A nanobody against a flavin reductase like domain-containing protein from Bacilli

Target sequence: MISLDPTTMGERENYKFLTGTIVPRPIAIVSSISNEGVVNIAPFSYFTIVSANPPMIAVSVQRRDGHKKDTSQNILDSREFVVHITDELNAVDANQTAAELPSNVSELEVSDFKLTESETVRVPGITNAKVRMECTLSKAIPLGGQVADDASCDLIIGNITRYHIDESIYENGRINIDELRPVSRLAGNQYMKLGEKFILERPK

Starting nanobody: EVQLVESGGGLVQAGGSLRLSCAASGSTSDMVMTGWYRQAPGKQRVVVASIWSSGRTFYSNSVKGRFTISRDNAKNTVYLQMNSLKPEDTAVYYCWLLLYTITYYWGQGTQVTVSS

Computed backbone of the complex, before any changes:
């Protein structure tokens, strides 16, 4: 057993430890919209369920060079976003949306996503996902600093206002996970498909 | 390809009304959303109203209850009816259109000036 003190490790070393040990991570493809009406699409693997009642999720959005990503700023401004489940069919396009592009470069040049209308929010969803969740902002918490301006991340907590799921994978409230074909993030550029499943009965 | 041309701007007294039009040339059958944003001198531009292909609308808080967005599909035209105009509504108004392929089109803008 090796004991490591994170205060003696740099940011890169802590990142490698966290992303190498907290695996497999589900990946949220998040759409958001700017005050100018510009749709942003980006993937995040710091993603989890917060609550089933009320239905809530969380995405931790890391800042870049001390600045909020467009996703965080758009969500703070509009208070709405859409979360999509990453699967084998959309994973490559999701990865392309993580590219750092000049503002004058169309996302169509790097991804094959198509938009669809949302029912409860003004932020479009994407049709390239079998599952999406329309969300309103519950809280946005700047973390890792003394004040909001020196934070290292923004923890975005959303209230789910609508589920959308492909009817071919949904029956009687159950999801066919083999047809969902979810993709998870591992360390670095590695990803994982759904592996072997097994059942553990809950103890009585 | 789509080109957007705004019209209907001008000078109006506070409390007055204007109707902006945005005519689209080309096919808009693949539209997911269209709308209007404005930019006042020295200010950031902001969307004031938008309309989904389904007809569902959004208004910013600053114009809600005073502005109405509507669409005439036969004419490929979106309208912004602006009532109870205030000096702070003075801006260049631009229409925009978004296709489901994440393709944007923007108009050239039309000036709206509301005098006190």
């Amino acid at each position: 057993m090796i004991s490591l003190d994170p205060t003696t490790m740099g940011e890169r070393e802590n990142y490698k430890f966290l992303t190498g040990t907290i695996v497999p991570r589900p990946i949220a493809i998040v759409s958001s919209i700017s005050n100018e009406g510009v749709v942003n699409i980006a993937p995040f693997s710091y993603f989890t369920i917060v609550s089933a009642n009320p239905p809530m999720i969380a995405v931790s959005v890391q800042r870049r060079d001390g600045h909020k990503k467009d996703t965080s700023q758009n969500i703070l401004d509009s208070r709405e976003f859409v979360v999509h489940i990453t699967d084998e069919l959309n994973a490559v396009d999701a990865n392309q949306t993580a590219a750092e592009l000049p503002s004058n470069v169309s996302e169509l040049e790097v991804s094959d996503f198509k938009l669809t209308e949302s029912e409860t929010v003004r932020v479009p969803g994407i049709t390239n996902a079998k599952v999406r969740m329309e969300c309103t902002l519950s809280k946005a918490i700047p973390l890792g600093g003394q004040v909001a301006d020196d934070a290292s991340c923004d923890l975005i907590i959303g209230n789910i206002t609508r589920y959308h799921i492909d009817e071919s994978i949904y029956e009687n409230g159950r999801i066919n996970i083999d047809e969902l074909r979810p993709v998870s993030r591992l360390a670095g550029n590695q990803y994982m498909k759904l592996g072997e499943k097994f059942i553990l009965e809950r103890p009585k | 390809e789509v080109q957007l041309v705004e019209s209907g701007g001008g000078l109006v007294q506070a409390g007055g009304s204007l109707r902006l039009s945005c005519a689209a040339s080309g096919s808009t059958s693949d539209m997911v959303m269209t709308g209007w944003y404005r930019q006042a001198p020295g200010k950031q531009r902001v969307v004031v109203a938008s309309i989904w292909s389904s007809g569902r609308t959004f208004y910013s808080n600053s114009v809600k209850g005073r502005f109405t967005i509507s669409r005439d599909n036969a004419k490929n035209t979106v309208y912004l009816q602006m009532n109870s105009l205030k000096p702070e509504d003075t801006a260049v108004y631009y229409c925009w259109l978004l296709l489901y392929t994440i393709t944007y089109y923007w108009g050239q803008g039309t000036q709206v000036t509301v005098s006190s």

The site spans target residues S34 to I41 and S111 to P124, a mixture of strand and loop. It presents nonpolar side chains (V38, V39, L115, P124) beside charged ones (E36, K114, E117, E119, R122). Numbering is sequential along each chain and follows no antibody scheme. Every structure and outcome here is computed, and none is measured.

Mutant 1. The edits are R56K and L98V. In the binder's CDR2, R56 forms a salt bridge with target E117, hydrogen-bonds to the backbone of S118 and V121, and rests against E119. In CDR3, L98 touches target L115. The mutant is predicted to be a poorer binder than the start. No reliable complex emerges, so the cause is uncertain, though lysine offers fewer hydrogen bonds and valine has less reach.

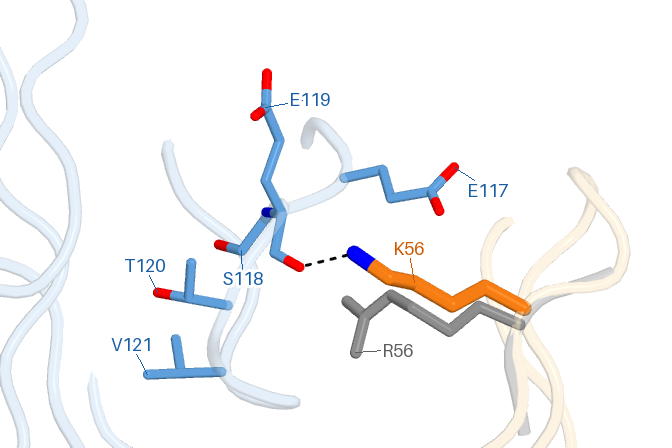
R56K near target E117, S118 and V121, with the old side chain in gray, the new one in orange and target residues in blue. Only one of the repeated predictions is pictured each time, with dashes for its possible hydrogen bonds; the text follows the consensus of the predictions, so the two can differ.

Mutant 2. R56Y replaces the same arginine, while Y104N replaces a CDR3 tyrosine that lies against target V38 and hydrogen-bonds to the backbone of G37 and V39. Predicted binding deteriorates sharply. The binder cannot be placed with confidence; losing the charge near E117 or the cover over V38 could contribute.

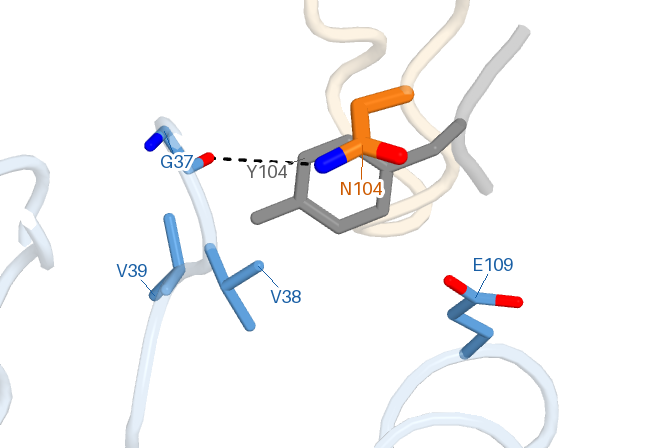
Y104N near target G37, V38 and V39.

Mutant 3. R56S and F58T shorten both the partner of target E117 and the CDR2 ring that leans on target R122. Modelled affinity falls far below that of the start. There is no dependable structure to inspect, but small polar groups may fail to reach this stretch of the target.

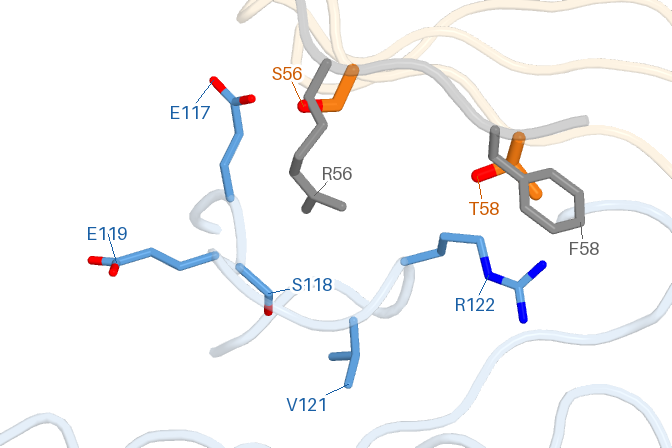
R56S and F58T beside target E117, S118, E119, V121 and R122.

Mutant 4. R56W puts an indole in place of the salt-bridging arginine, and T101M lengthens a CDR3 residue touching target L108 and K114. A much poorer binder than the start is predicted. Its placement is unresolved, and either new side chain could be a poor fit.

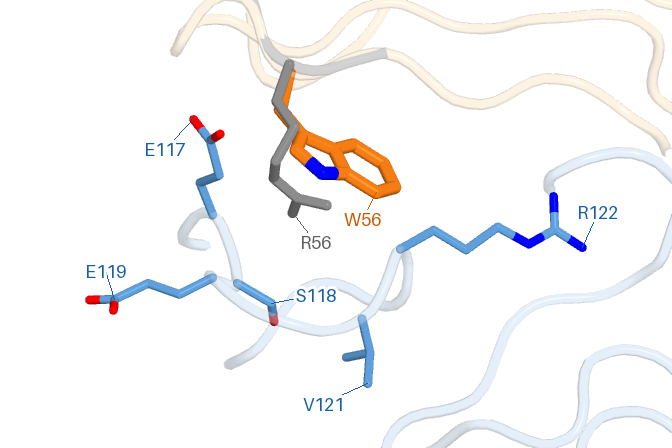
R56W laid onto the earlier design's pose, near target E117, E119 and R122.

Mutant 5. M33F changes a CDR1 residue resting on target P124, and T101W changes the threonine beside target L108 and K114. Expected binding weakens greatly, and no convincing arrangement is found. Rigid rings may need more room than these positions allow.

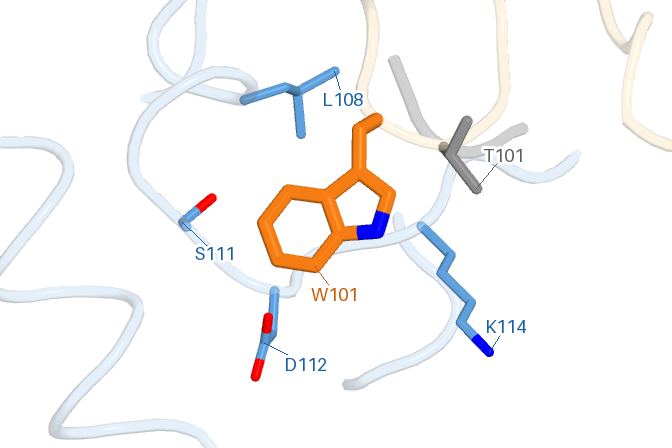
T101W near target L108, S111, D112 and K114.

Mutant 6. M33I and T101F alter the same contacts, with a branched chain by target P124 and a phenyl ring by L108 and K114. Computed affinity drops steeply, so the start remains the best design so far. Again the geometry is uncertain. Large nonpolar residues at binder position 101 are a recurring suspect, although each comes with another edit.

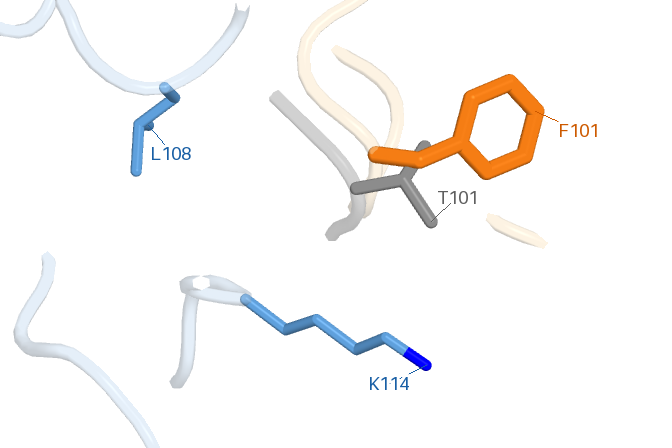
T101F beside target L108 and K114.

Mutant 7. Y100R and Y104L replace two CDR3 tyrosines. Y100 touches target K114 and pairs backbone to backbone with L115, while Y104 engages target G37, V38 and V39. The mutant is predicted to bind better, and both edits are carried forward. R100 keeps the pairing and gains further hydrogen bonding to the L115 backbone. L104 lies against G37 and V38 without the tyrosine's hydrogen bonds, suggesting that nonpolar contact suffices there. Elsewhere, binder W52, L98 and W106 now meet target S118, V39 and E36 respectively, while framework R45 and V47 leave the target's N35–E36 loop. The gain could stem from either edit or from this resettling.

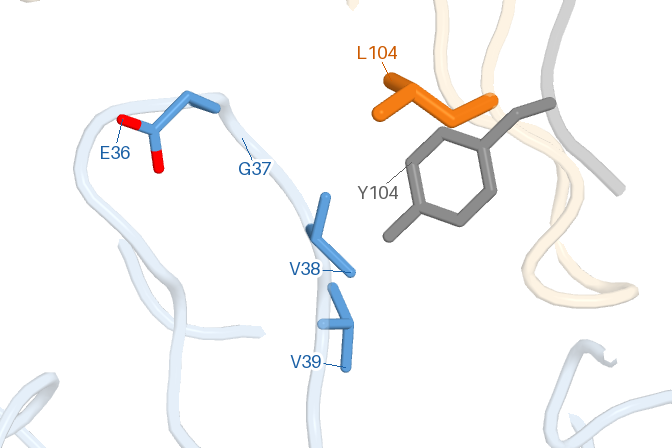
Y104L near target E36, G37, V38 and V39.

Mutant 8. R56Q and R100V replace the arginines that bond to target E117 and the L115 backbone, respectively. Predicted binding deteriorates relative to mutant 7. Q56 hydrogen-bonds to E117 and the S118 backbone but forms no salt bridge, and V100 retains only the backbone pairing. Either loss may outweigh a new contact between binder F58 and target V121.

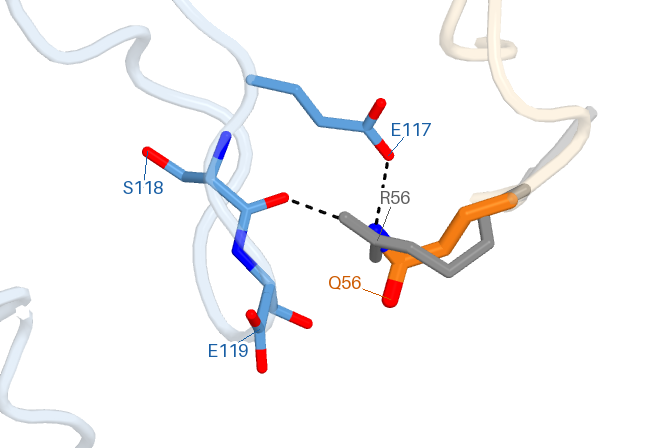
R56Q beside target E117, S118 and E119.

Mutant 9. V32L extends a CDR1 residue touching target L115 and T116, and I102Q changes a CDR3 residue now lying on target V39 and L115. Modelled affinity increases, making this the best design so far. L32 keeps its contacts and also reaches target E117 and P124. Q102 stays against L115 and hydrogen-bonds to the backbone of target F113. Fuller packing and a satisfied polar group are both plausible contributors.

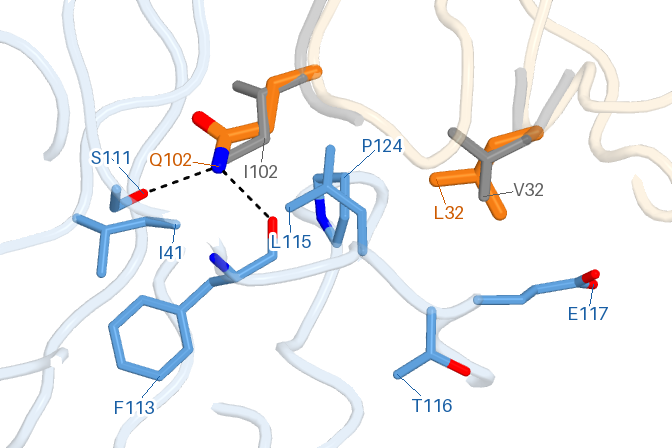
I102Q and V32L with target F113, L115, T116, E117 and P124.

Mutant 10. R56Y removes the positive charge facing target E117, and Q102E turns the amide by the target's F113 backbone into a carboxylate. The prediction is for a far poorer binder than mutant 9, with no trustworthy complex. Glutamate's side chain cannot donate a hydrogen bond to a backbone carbonyl, which may matter, but R56Y also accompanies the large loss in mutant 2.

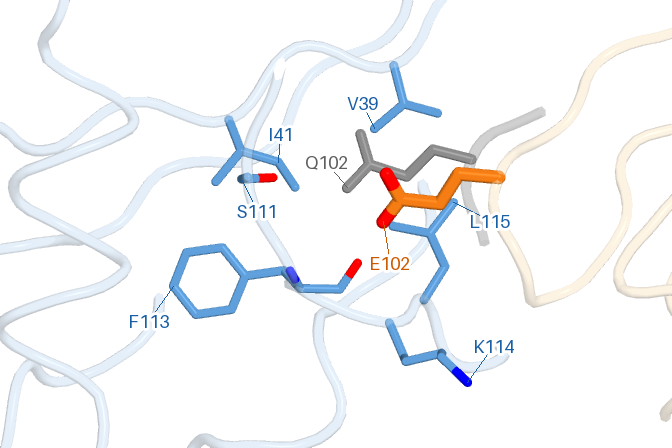
Q102E laid onto the earlier design's pose, near target V39, F113 and L115.

Mutant 11. L32Q and L98K replace leucines that both touch target L115, with L32 also reaching P124 and L98 reaching V39. Expected binding deteriorates severely. The new contacts cannot be assigned, but burying an amide or a charge against this nonpolar patch would probably cost favorable interactions with water.

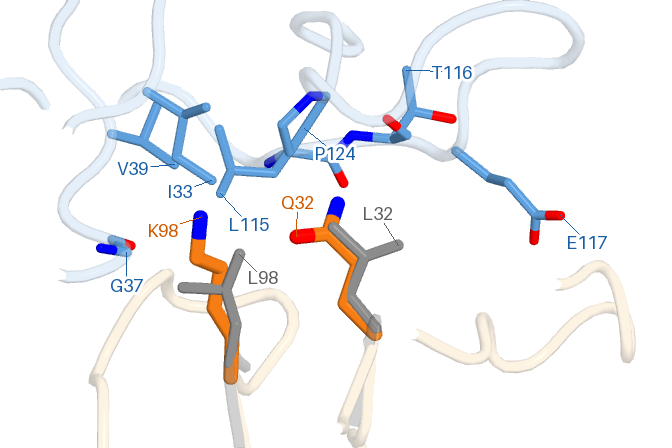
L32Q and L98K laid onto the earlier design's pose, near target V39, L115 and P124.

Mutant 12. R56N and Q102N shorten the residues bonded to target E117 and the F113 backbone. Computed affinity roughly matches that of mutant 9, which is retained. N56 hydrogen-bonds to E117, while N102 still touches target L115 and bonds to the V39 backbone instead. The salt bridge thus appears dispensable in this setting, although one edit could be compensating for the other.

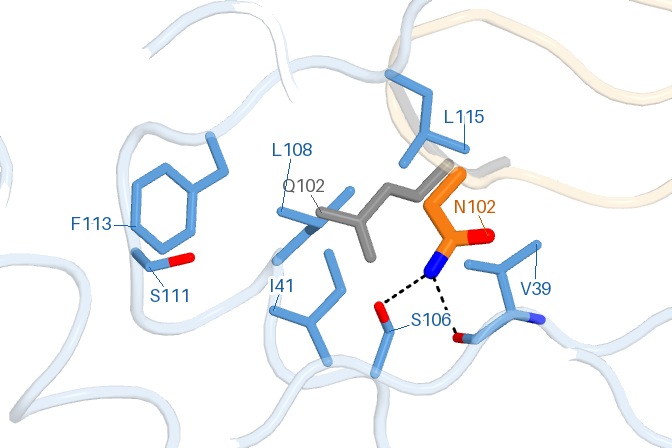
Q102N among target V39, I41, F113 and L115.

Mutant 13. S53R enlarges a CDR2 residue that only grazes target E117, and T101D places an acid where threonine touches target K114. The mutant is predicted to be on par with the best design so far, and neither edit is kept. R53 remains at the fringe, and D101 touches K114 without a salt bridge. Opposite charges seem to add little merely by being nearby.

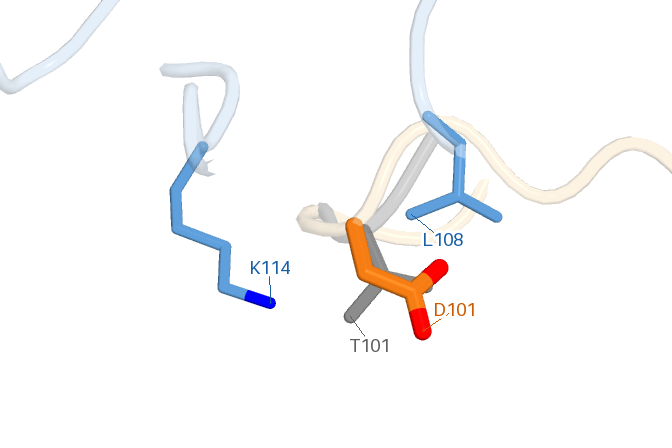
T101D beside target L108 and K114.

Mutant 14. S54H replaces a CDR2 serine hydrogen-bonded to target E117, and R100M changes the residue paired with the target's L115 backbone. Predicted binding worsens greatly. Yet H54 bonds to E117 and presses against it, M100 preserves the pairing, and binder F58 gains contact with target T120 and V121. The contacts do not explain the decline.

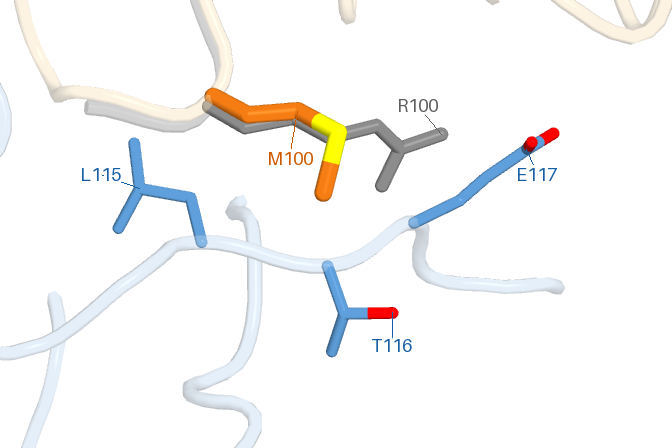
R100M near target L115, T116 and E117.

Mutant 15. Q102T shortens the glutamine bonded to the target's F113 backbone, and L104F enlarges the leucine on target G37 and V38. Modelled affinity decreases relative to the best design so far. T102 touches target L115 but loses the hydrogen bond, and F104 keeps V38 but loses G37. Threonine may be too short, or the ring less well shaped for this strand.

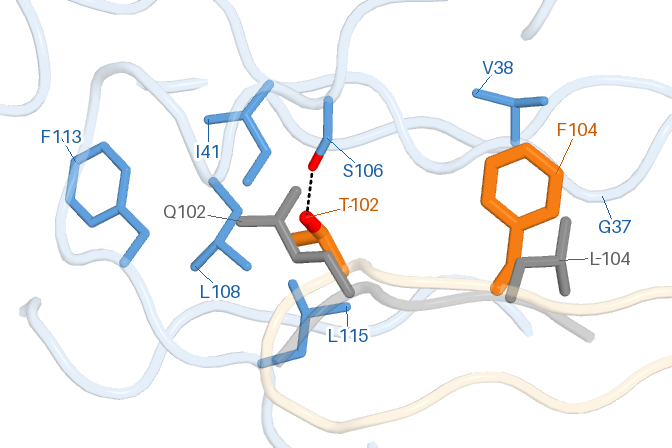
Q102T and L104F with target G37, V38, F113 and L115.

The best design overall is mutant 9, carrying V32L, Y100R, I102Q and Y104L. It is predicted to bind far better than the start, and its interface is modelled with moderate confidence.

Final nanobody: EVQLVESGGGLVQAGGSLRLSCAASGSTSDMLMTGWYRQAPGKQRVVVASIWSSGRTFYSNSVKGRFTISRDNAKNTVYLQMNSLKPEDTAVYYCWLLLRTQTLYWGQGTQVTVSS

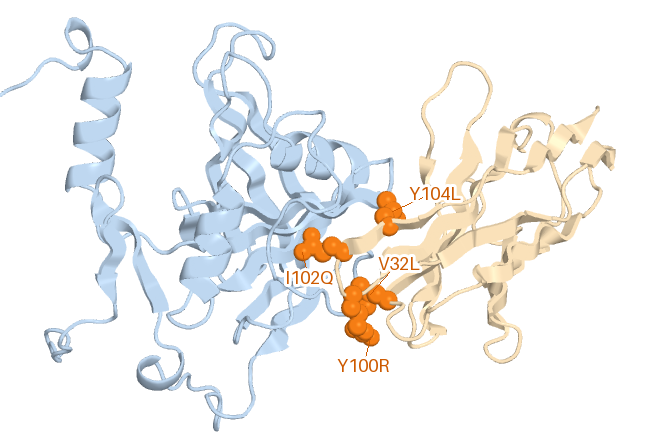
The final complex, with the target in pale blue, the binder in pale orange and the side chains that differ from the start as orange spheres.

The predictions favor a binder that surrounds target L115 with nonpolar contacts and hydrogen-bonds to the nearby backbone. Since all edits come in pairs, preferences at single positions remain inferences. Leucines at binder positions 32, 98 and 104 suit the surface formed by target V38, V39, L115 and P124. Binder position 102 favors an amide that reaches the target backbone. Position 100 pairs with L115 through its own backbone, and the best-faring designs have arginine there.

Around target E117, the favored binder has a small hydrogen-bond donor at 54 and arginine at 56, with asparagine tolerated at 56 alongside N102. Binder W52 and F58 supply aromatic surfaces against target R122. The predictions argue against aromatic residues at binder position 56, large nonpolar residues at 101, and making 32 and 98 polar together.